The starting design is a 120-residue nanobody against a SiaC family regulatory phosphoprotein domain-containing protein from Bacteroidota. It sits with all three CDR loops on an acidic patch of the target. The structures and binding effects described here are computed predictions, not laboratory measurements.

Target sequence: MNNLEISESITTPAISFNASTGRLFVNGKSIPENVFDFYTPILTWIDEYTSNPPPQTTLELKLEYFNTSSSKRIFDIMKRMEKIAVNELSKVTIIWYYEEDDEDIYFAGNDYKAIMNPKVDFRMVEIDG

Starting design: EVQLVESGGGLVQPGGSLRLSCAASGFTISRAGMHWVRQAPGKGLEWIGRINPEGITKYAPSLKSLVTISRDNSKNTLYLQMNSLRAEDTATYYCVRRQKIGRGEYEYHWGQGTTVTVSS

Predicted starting complex, target first:
Amino acid sequence: MNNLEISESITTPAISFNASTGRLFVNGKSIPENVFDFYTPILTWIDEYTSNPPPQTTLELKLEYFNTSSSKRIFDIMKRMEKIAVNELSKVTIIWYYEEDDEDIYFAGNDYKAIMNPKVDFRMVEIDG
Amino acid sequence: EVQLVESGGGLVQPGGSLRLSCAASGFTISRAGMHWVRQAPGKGLEWIGRINPEGITKYAPSLKSLVTISRDNSKNTLYLQMNSLRAEDTATYYCVRRQKIGRGEYEYHWGQGTTVTVSS
Repeated sequence: MNNLEISESITTPAISFNASTGRLFVNGKSIPENVFDFYTPILTWIDEYTSNPPPQTTLELKLEYFNTSSSKRIFDIMKRMEKIAVNELSKVTIIWYYEEDDEDIYFAGNDYKAIMNPKVDFRMVEIDG
Repeated sequence: EVQLVESGGGLVQPGGSLRLSCAASGFTISRAGMHWVRQAPGKGLEWIGRINPEGITKYAPSLKSLVTISRDNSKNTLYLQMNSLRAEDTATYYCVRRQKIGRGEYEYHWGQGTTVTVSS
């Protein structure tokens, strides 16, 4: 299957998903005017990816800001990662980046981590602010 | 209302040790990035170190071997342990909550400070 590449904008994150390596990267702000239009192609790609994933999958989430509608779509991506981990189709690592002293991003990631199945290796990573 | 109250300052001899406390109210200290900063008389502010919500500490390189930051989450209290004190450590010591509120923007909550005097 083809890779997914979407360039960052002032309201949407960059998407860089490599199907053959299982390296999936989301970086930037997520405050789209139409959350459905932005995330539907991403979730469609993820559904195809999860049908036959590589042995290892790493989802990196480096989000500066995101709104409530985006948080639900981000969780939908994480649930698909959880599914392939639980079904032992791929070894899943999720990396949540947060800037030093950014309580909002830290606790958002911590809340996701708390509800993930333990088969997902969910890592919180502090970056310089 | 966020409040930070430092205590434990006083007069200490060179070579001595001292532990400062910072009692926090209005927020949970284990959920915040907490910093220690000092100001010697007539001098600018000097960053000492911090502890993040994960409990990971970071120190100014010049002070790394002399200080330890810790906290007691059940008491909502931050600590600064200082060892091998020198006259140049004479300062007012502040605990500070630093919170990122936007790109390049931070909010700071300061305590009133506690004074340490190192003198024979």

Numbering is sequential along each chain, not by an antibody scheme. Binder Arg50, Lys58, Arg97, Arg98 and Arg103 form salt bridges with target carboxylates. Binder Arg31 rests on the target's Phe107, while Pro53 and Glu54 lie against its helical neighbor Tyr106.

The first mutant changes binder Arg97 to Tyr in CDR3, where the arginine pairs with target Glu103. This is expected to hurt badly, and no reliable binding pose emerges. In these surroundings, the binder probably depends on that charge pair.

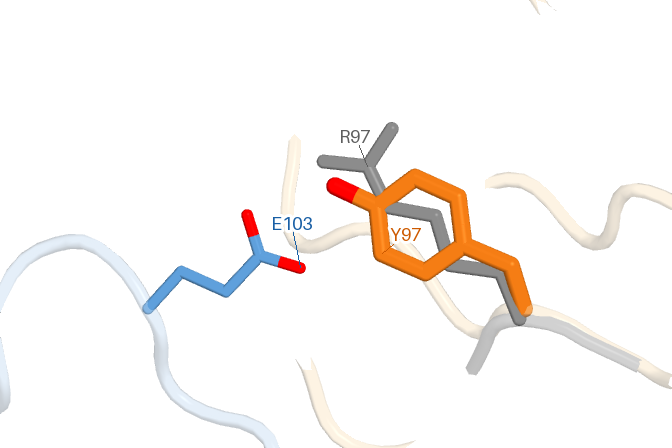
Arg97 to Tyr beside target Glu103, overlaid on the earlier pose, with the old side chain gray, the new one orange and target residues blue. Throughout, dashed lines are the polar contacts of just the one model drawn; some don't hold up in repeat predictions, and the text doesn't count them.

Binder Ala32 to Ser alters a CDR1 residue that only grazes target Glu103. The mutation is expected to hurt severely, leaving the binder's placement uncertain. So faint an original contact does not explain the loss.

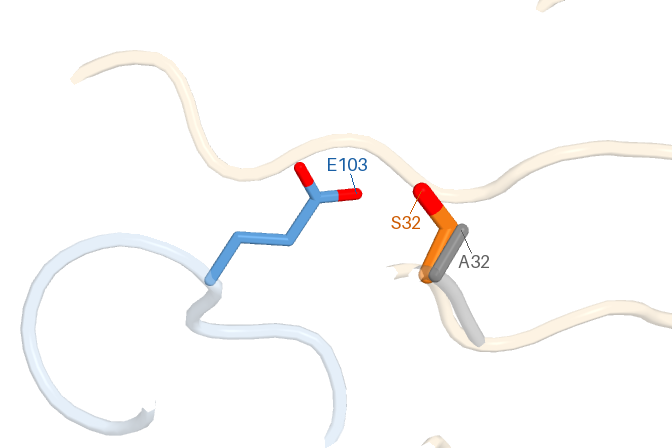
Ala32 to Ser near target Glu103, overlaid on the earlier pose.

The next mutant combines binder Gly33 to His with Lys100 to Arg. The CDR1 glycine brushes target Asp101 and Glu103. The CDR3 lysine lies against target Glu99 and Asp102 and shares a backbone hydrogen bond with Asp101. Together the mutations are expected to hurt greatly, and the complex cannot be modelled with confidence. Histidine may crowd the glycine's space, or arginine may fit poorly, but their effects cannot be separated.

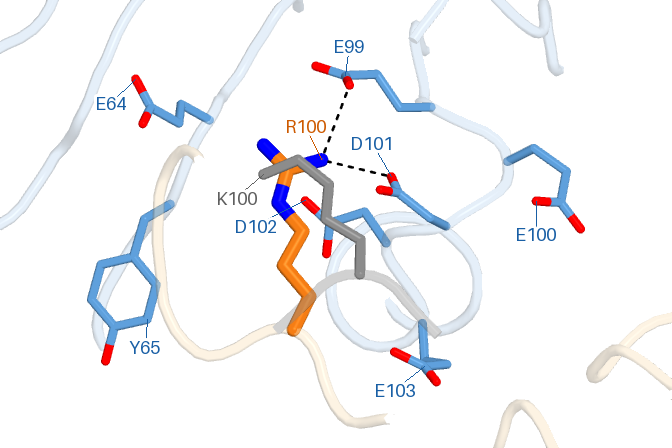
Lys100 to Arg among target Glu64, Tyr65 and the stretch from Glu99 to Glu103.

Binder His35 to Asn and Arg98 to Val both face the target's acidic loop. The histidine hydrogen-bonds to Asp101 there, and the arginine forms salt bridges with Glu100 and Asp101. The pair is expected to hurt sharply, with no dependable pose. Valine has no charge and asparagine reaches less far than histidine, so either could leave the loop short of partners.

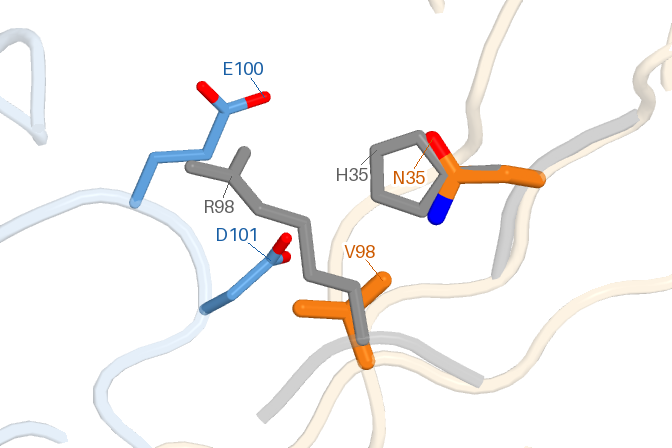
Arg98 to Val and His35 to Asn by target Glu100 and Asp101, overlaid on the earlier pose.

In CDR2, binder Asn52 to Tyr replaces a hydrogen-bond partner of target Glu126. This is expected to hurt a great deal. The mutant has no convincing placement, perhaps because a large ring cannot fit where the compact amide meets the target's strand.

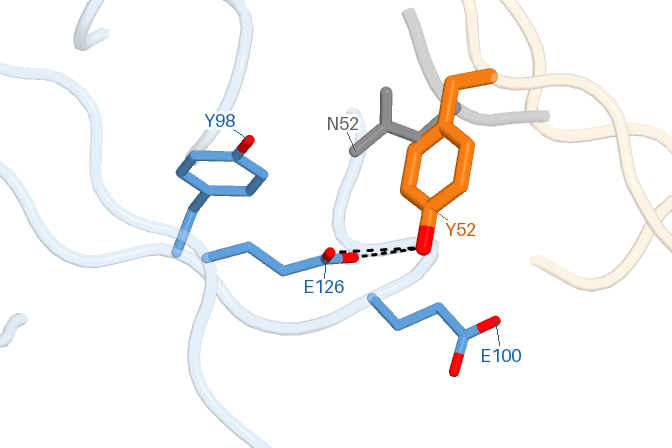
Asn52 to Tyr with target Tyr98, Glu100 and Glu126.

Binder Arg31 to Leu changes the CDR1 side chain lying on target Phe107. It is expected to hurt badly, and the pose becomes uncertain. Arginine's long reach and flat, charged tip may suit this aromatic ring better than a short, branched hydrocarbon does.

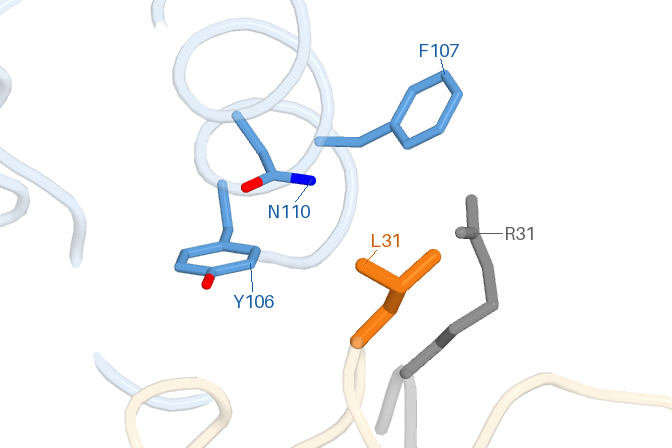
Arg31 to Leu with target Tyr106, Phe107 and Asn110.

Another mutant takes binder Arg31 to Ile and Arg98 to Tyr, changing the partners of target Phe107 and of Glu100 and Asp101, respectively. The combination is expected to hurt severely and yields no trustworthy complex. Losing two positive charges against an acidic surface is a plausible cause, though neither mutation can be singled out.

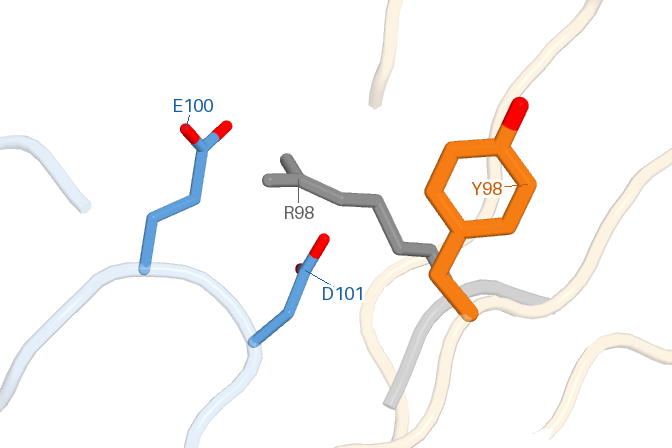
Arg98 to Tyr by target Glu100 and Asp101, overlaid on the earlier pose.

Binder Glu54 to Asp shortens a CDR2 side chain that leans on target Tyr106 and hydrogen-bonds to it. This is expected to make little difference, so the starting design remains the best design so far. The aspartate only skims that tyrosine. Binder Asn52 and Lys58 lose their links to target Glu126 and Asp128, while binder Pro53 gains contact with target Phe107. The new packing may offset the losses, or those polar links may contribute little.

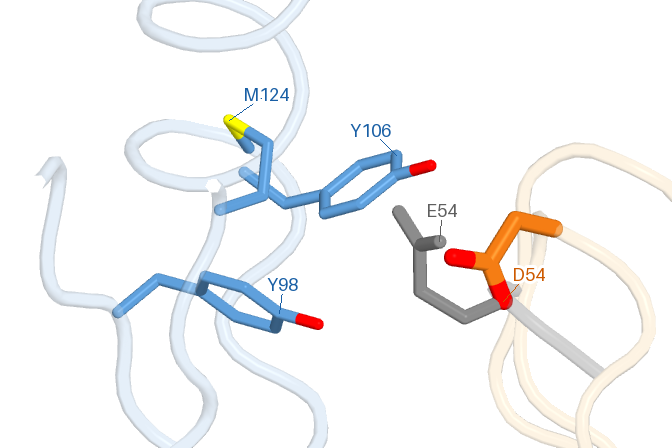
Glu54 to Asp with target Tyr98, Tyr106 and Met124.

Binder Thr57 to Leu affects a CDR2 position with no persistent target contact. The mutation is expected to help, and it is carried forward. Leucine makes no lasting contact either, so the interface offers no direct explanation. An effect on the loop's own shape is possible.

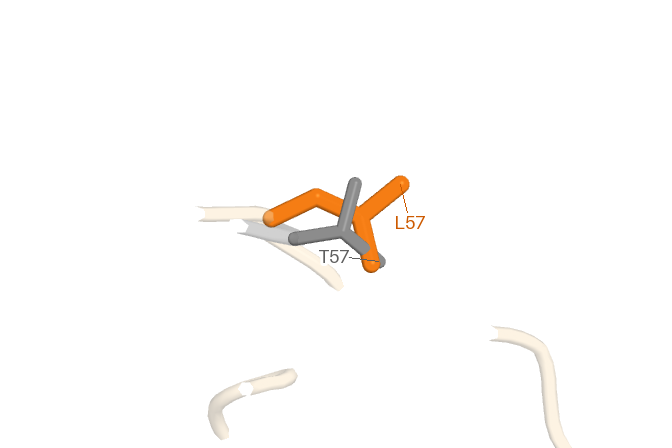
Thr57 to Leu, with no target residue near enough to be drawn.

With Leu57 in place, the next mutant changes binder Gln99 to Arg in CDR3. The glutamine lies against target Glu103 and hydrogen-bonds to it. Arginine is expected to help, and this becomes the best design so far. It retains the packing and forms salt bridges with target Glu103 and Asp104. A positive group that reaches both helix carboxylates probably suits this spot better than a neutral amide.

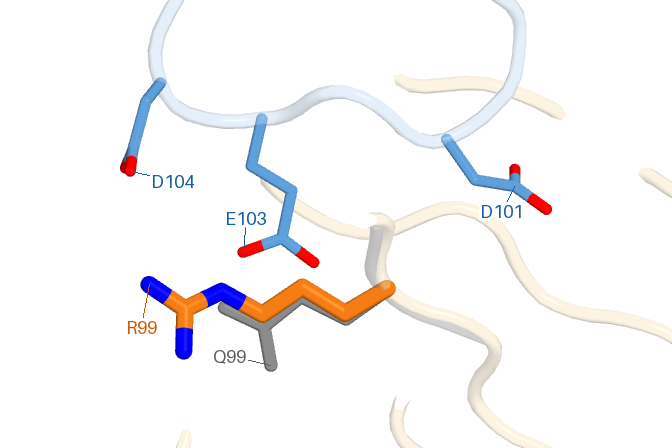
Gln99 to Arg with target Asp101, Glu103 and Asp104.

Binder Lys58 to Arg is then paired with Arg99 to Gly. The lysine forms a salt bridge with target Asp128, and the arginine engages target Glu103 and Asp104. Relative to the best design so far, the pair is expected to hurt greatly, and no clear pose is found. Glycine removes those helix contacts and may loosen CDR3, although the mutation at position 58 could also contribute.

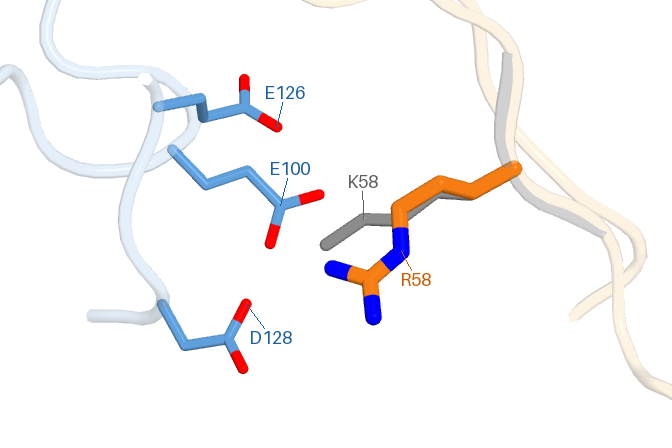
Lys58 to Arg near target Glu100, Glu126 and Asp128, overlaid on the earlier pose.

Binder Glu54 to Met revisits the glutamate that touches and hydrogen-bonds to target Tyr106. Binding is expected to stay about the same, and the mutation is not kept. Methionine settles against target Tyr98, Tyr106 and Met124, apparently trading a hydrogen bond for nonpolar contact of similar value.

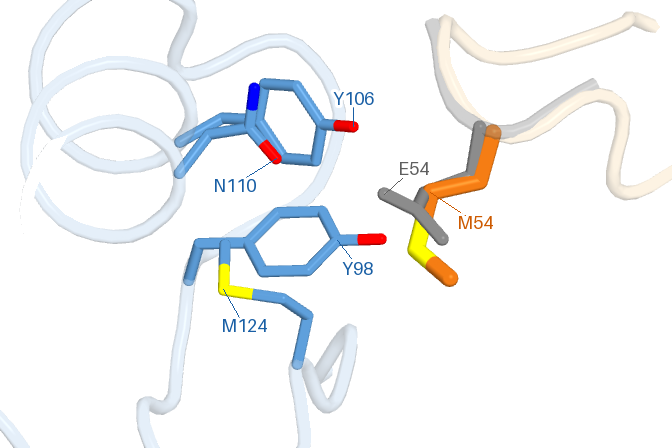
Glu54 to Met with target Tyr98, Tyr106, Asn110 and Met124.

Binder Ala32 to Tyr puts a ring where alanine lightly touches target Glu103. This is expected to hurt, and alanine stays. The tyrosine presses against Glu103, which loses its salt bridge with binder Arg97. The added packing probably fails to repay that loss.

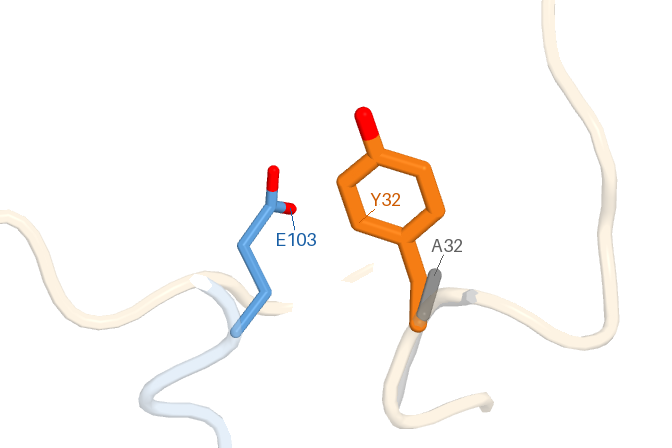
Ala32 to Tyr beside target Glu103.

Binder His35 to Ala comes with Tyr106 to Phe in the binder's own CDR3. The histidine hydrogen-bonds to target Asp101, while the tyrosine just reaches target Glu100 and Gly129. These mutations are expected to hurt badly, leaving no reliable arrangement of the two proteins. Loss of the bond to Asp101 would fit both His35 mutants, but each carries a second mutation.

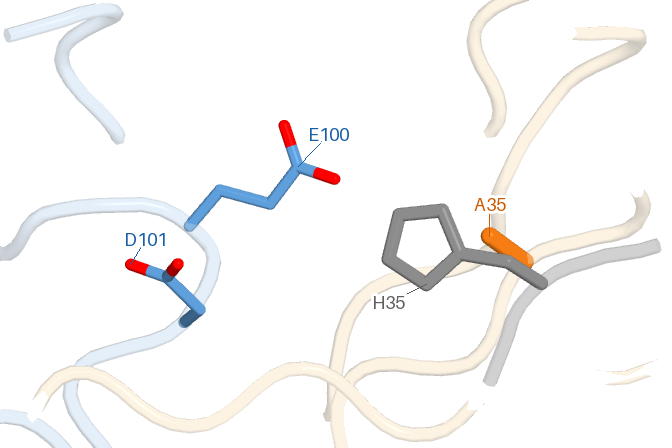
His35 to Ala with target Glu100 and Asp101.

A further mutant joins binder Pro53 to Phe with Arg97 to Tyr. In the best design so far, the proline rests on target Tyr106 and Phe107, and the arginine pairs with target Glu103. The combination is expected to help, and both mutations are kept. Phe53 retains those aromatic contacts and also reaches target Tyr98, Asp101, Asp102 and Glu103. Tyr97 lies against Glu103 and hydrogen-bonds to it. Since Tyr97 alone is predicted to be very damaging in the starting design, context seems to matter. The broader packing of Phe53 may compensate, or Arg99 may now supply the charge that Glu103 needs.

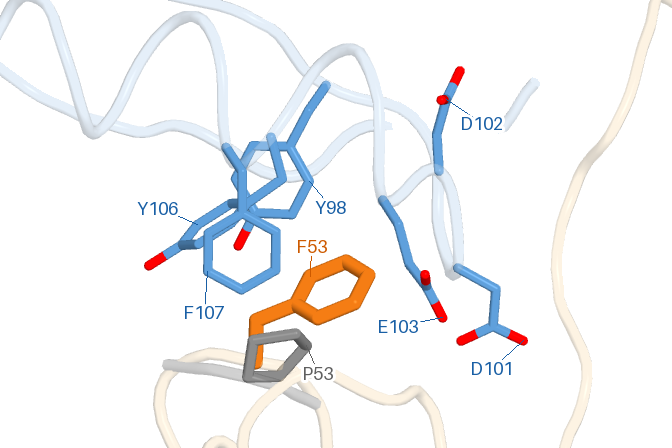
Pro53 to Phe with target Tyr98, Asp101, Asp102, Glu103, Tyr106 and Phe107.

This last mutant is the best design overall and is predicted to bind far better than the start. It carries Pro53 to Phe, Thr57 to Leu, Arg97 to Tyr and Gln99 to Arg, and its interface is modelled with confidence.

Final design: EVQLVESGGGLVQPGGSLRLSCAASGFTISRAGMHWVRQAPGKGLEWIGRINFEGILKYAPSLKSLVTISRDNSKNTLYLQMNSLRAEDTATYYCVYRRKIGRGEYEYHWGQGTTVTVSS

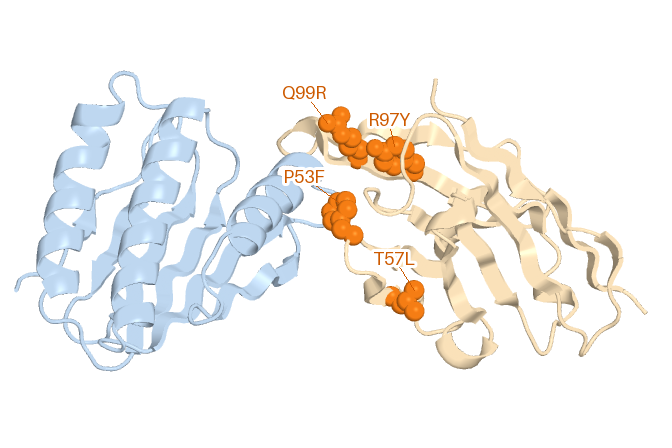
The final complex, with the target pale blue, the binder pale orange and side chains that differ from the start as orange spheres.

For this target, the predictions favor positive side chains across the acidic patch. Binder Arg98 meets target Glu100 and Asp101, Arg99 meets Glu103 and Asp104, and Arg50 meets Glu100 and Glu126. They also favor keeping binder His35 and Asn52 as hydrogen-bond partners and Arg31 over target Phe107. An aromatic ring at binder position 53 is favored together with Tyr97 when Arg99 is present, as is Leu57 despite its lack of steady contact. Position 54 accepts Glu, Asp or Met. The predictions argue against replacing Ala32 with Ser or Tyr, putting a bulky ring at position 52, or leaving the target's central carboxylates without a positive partner.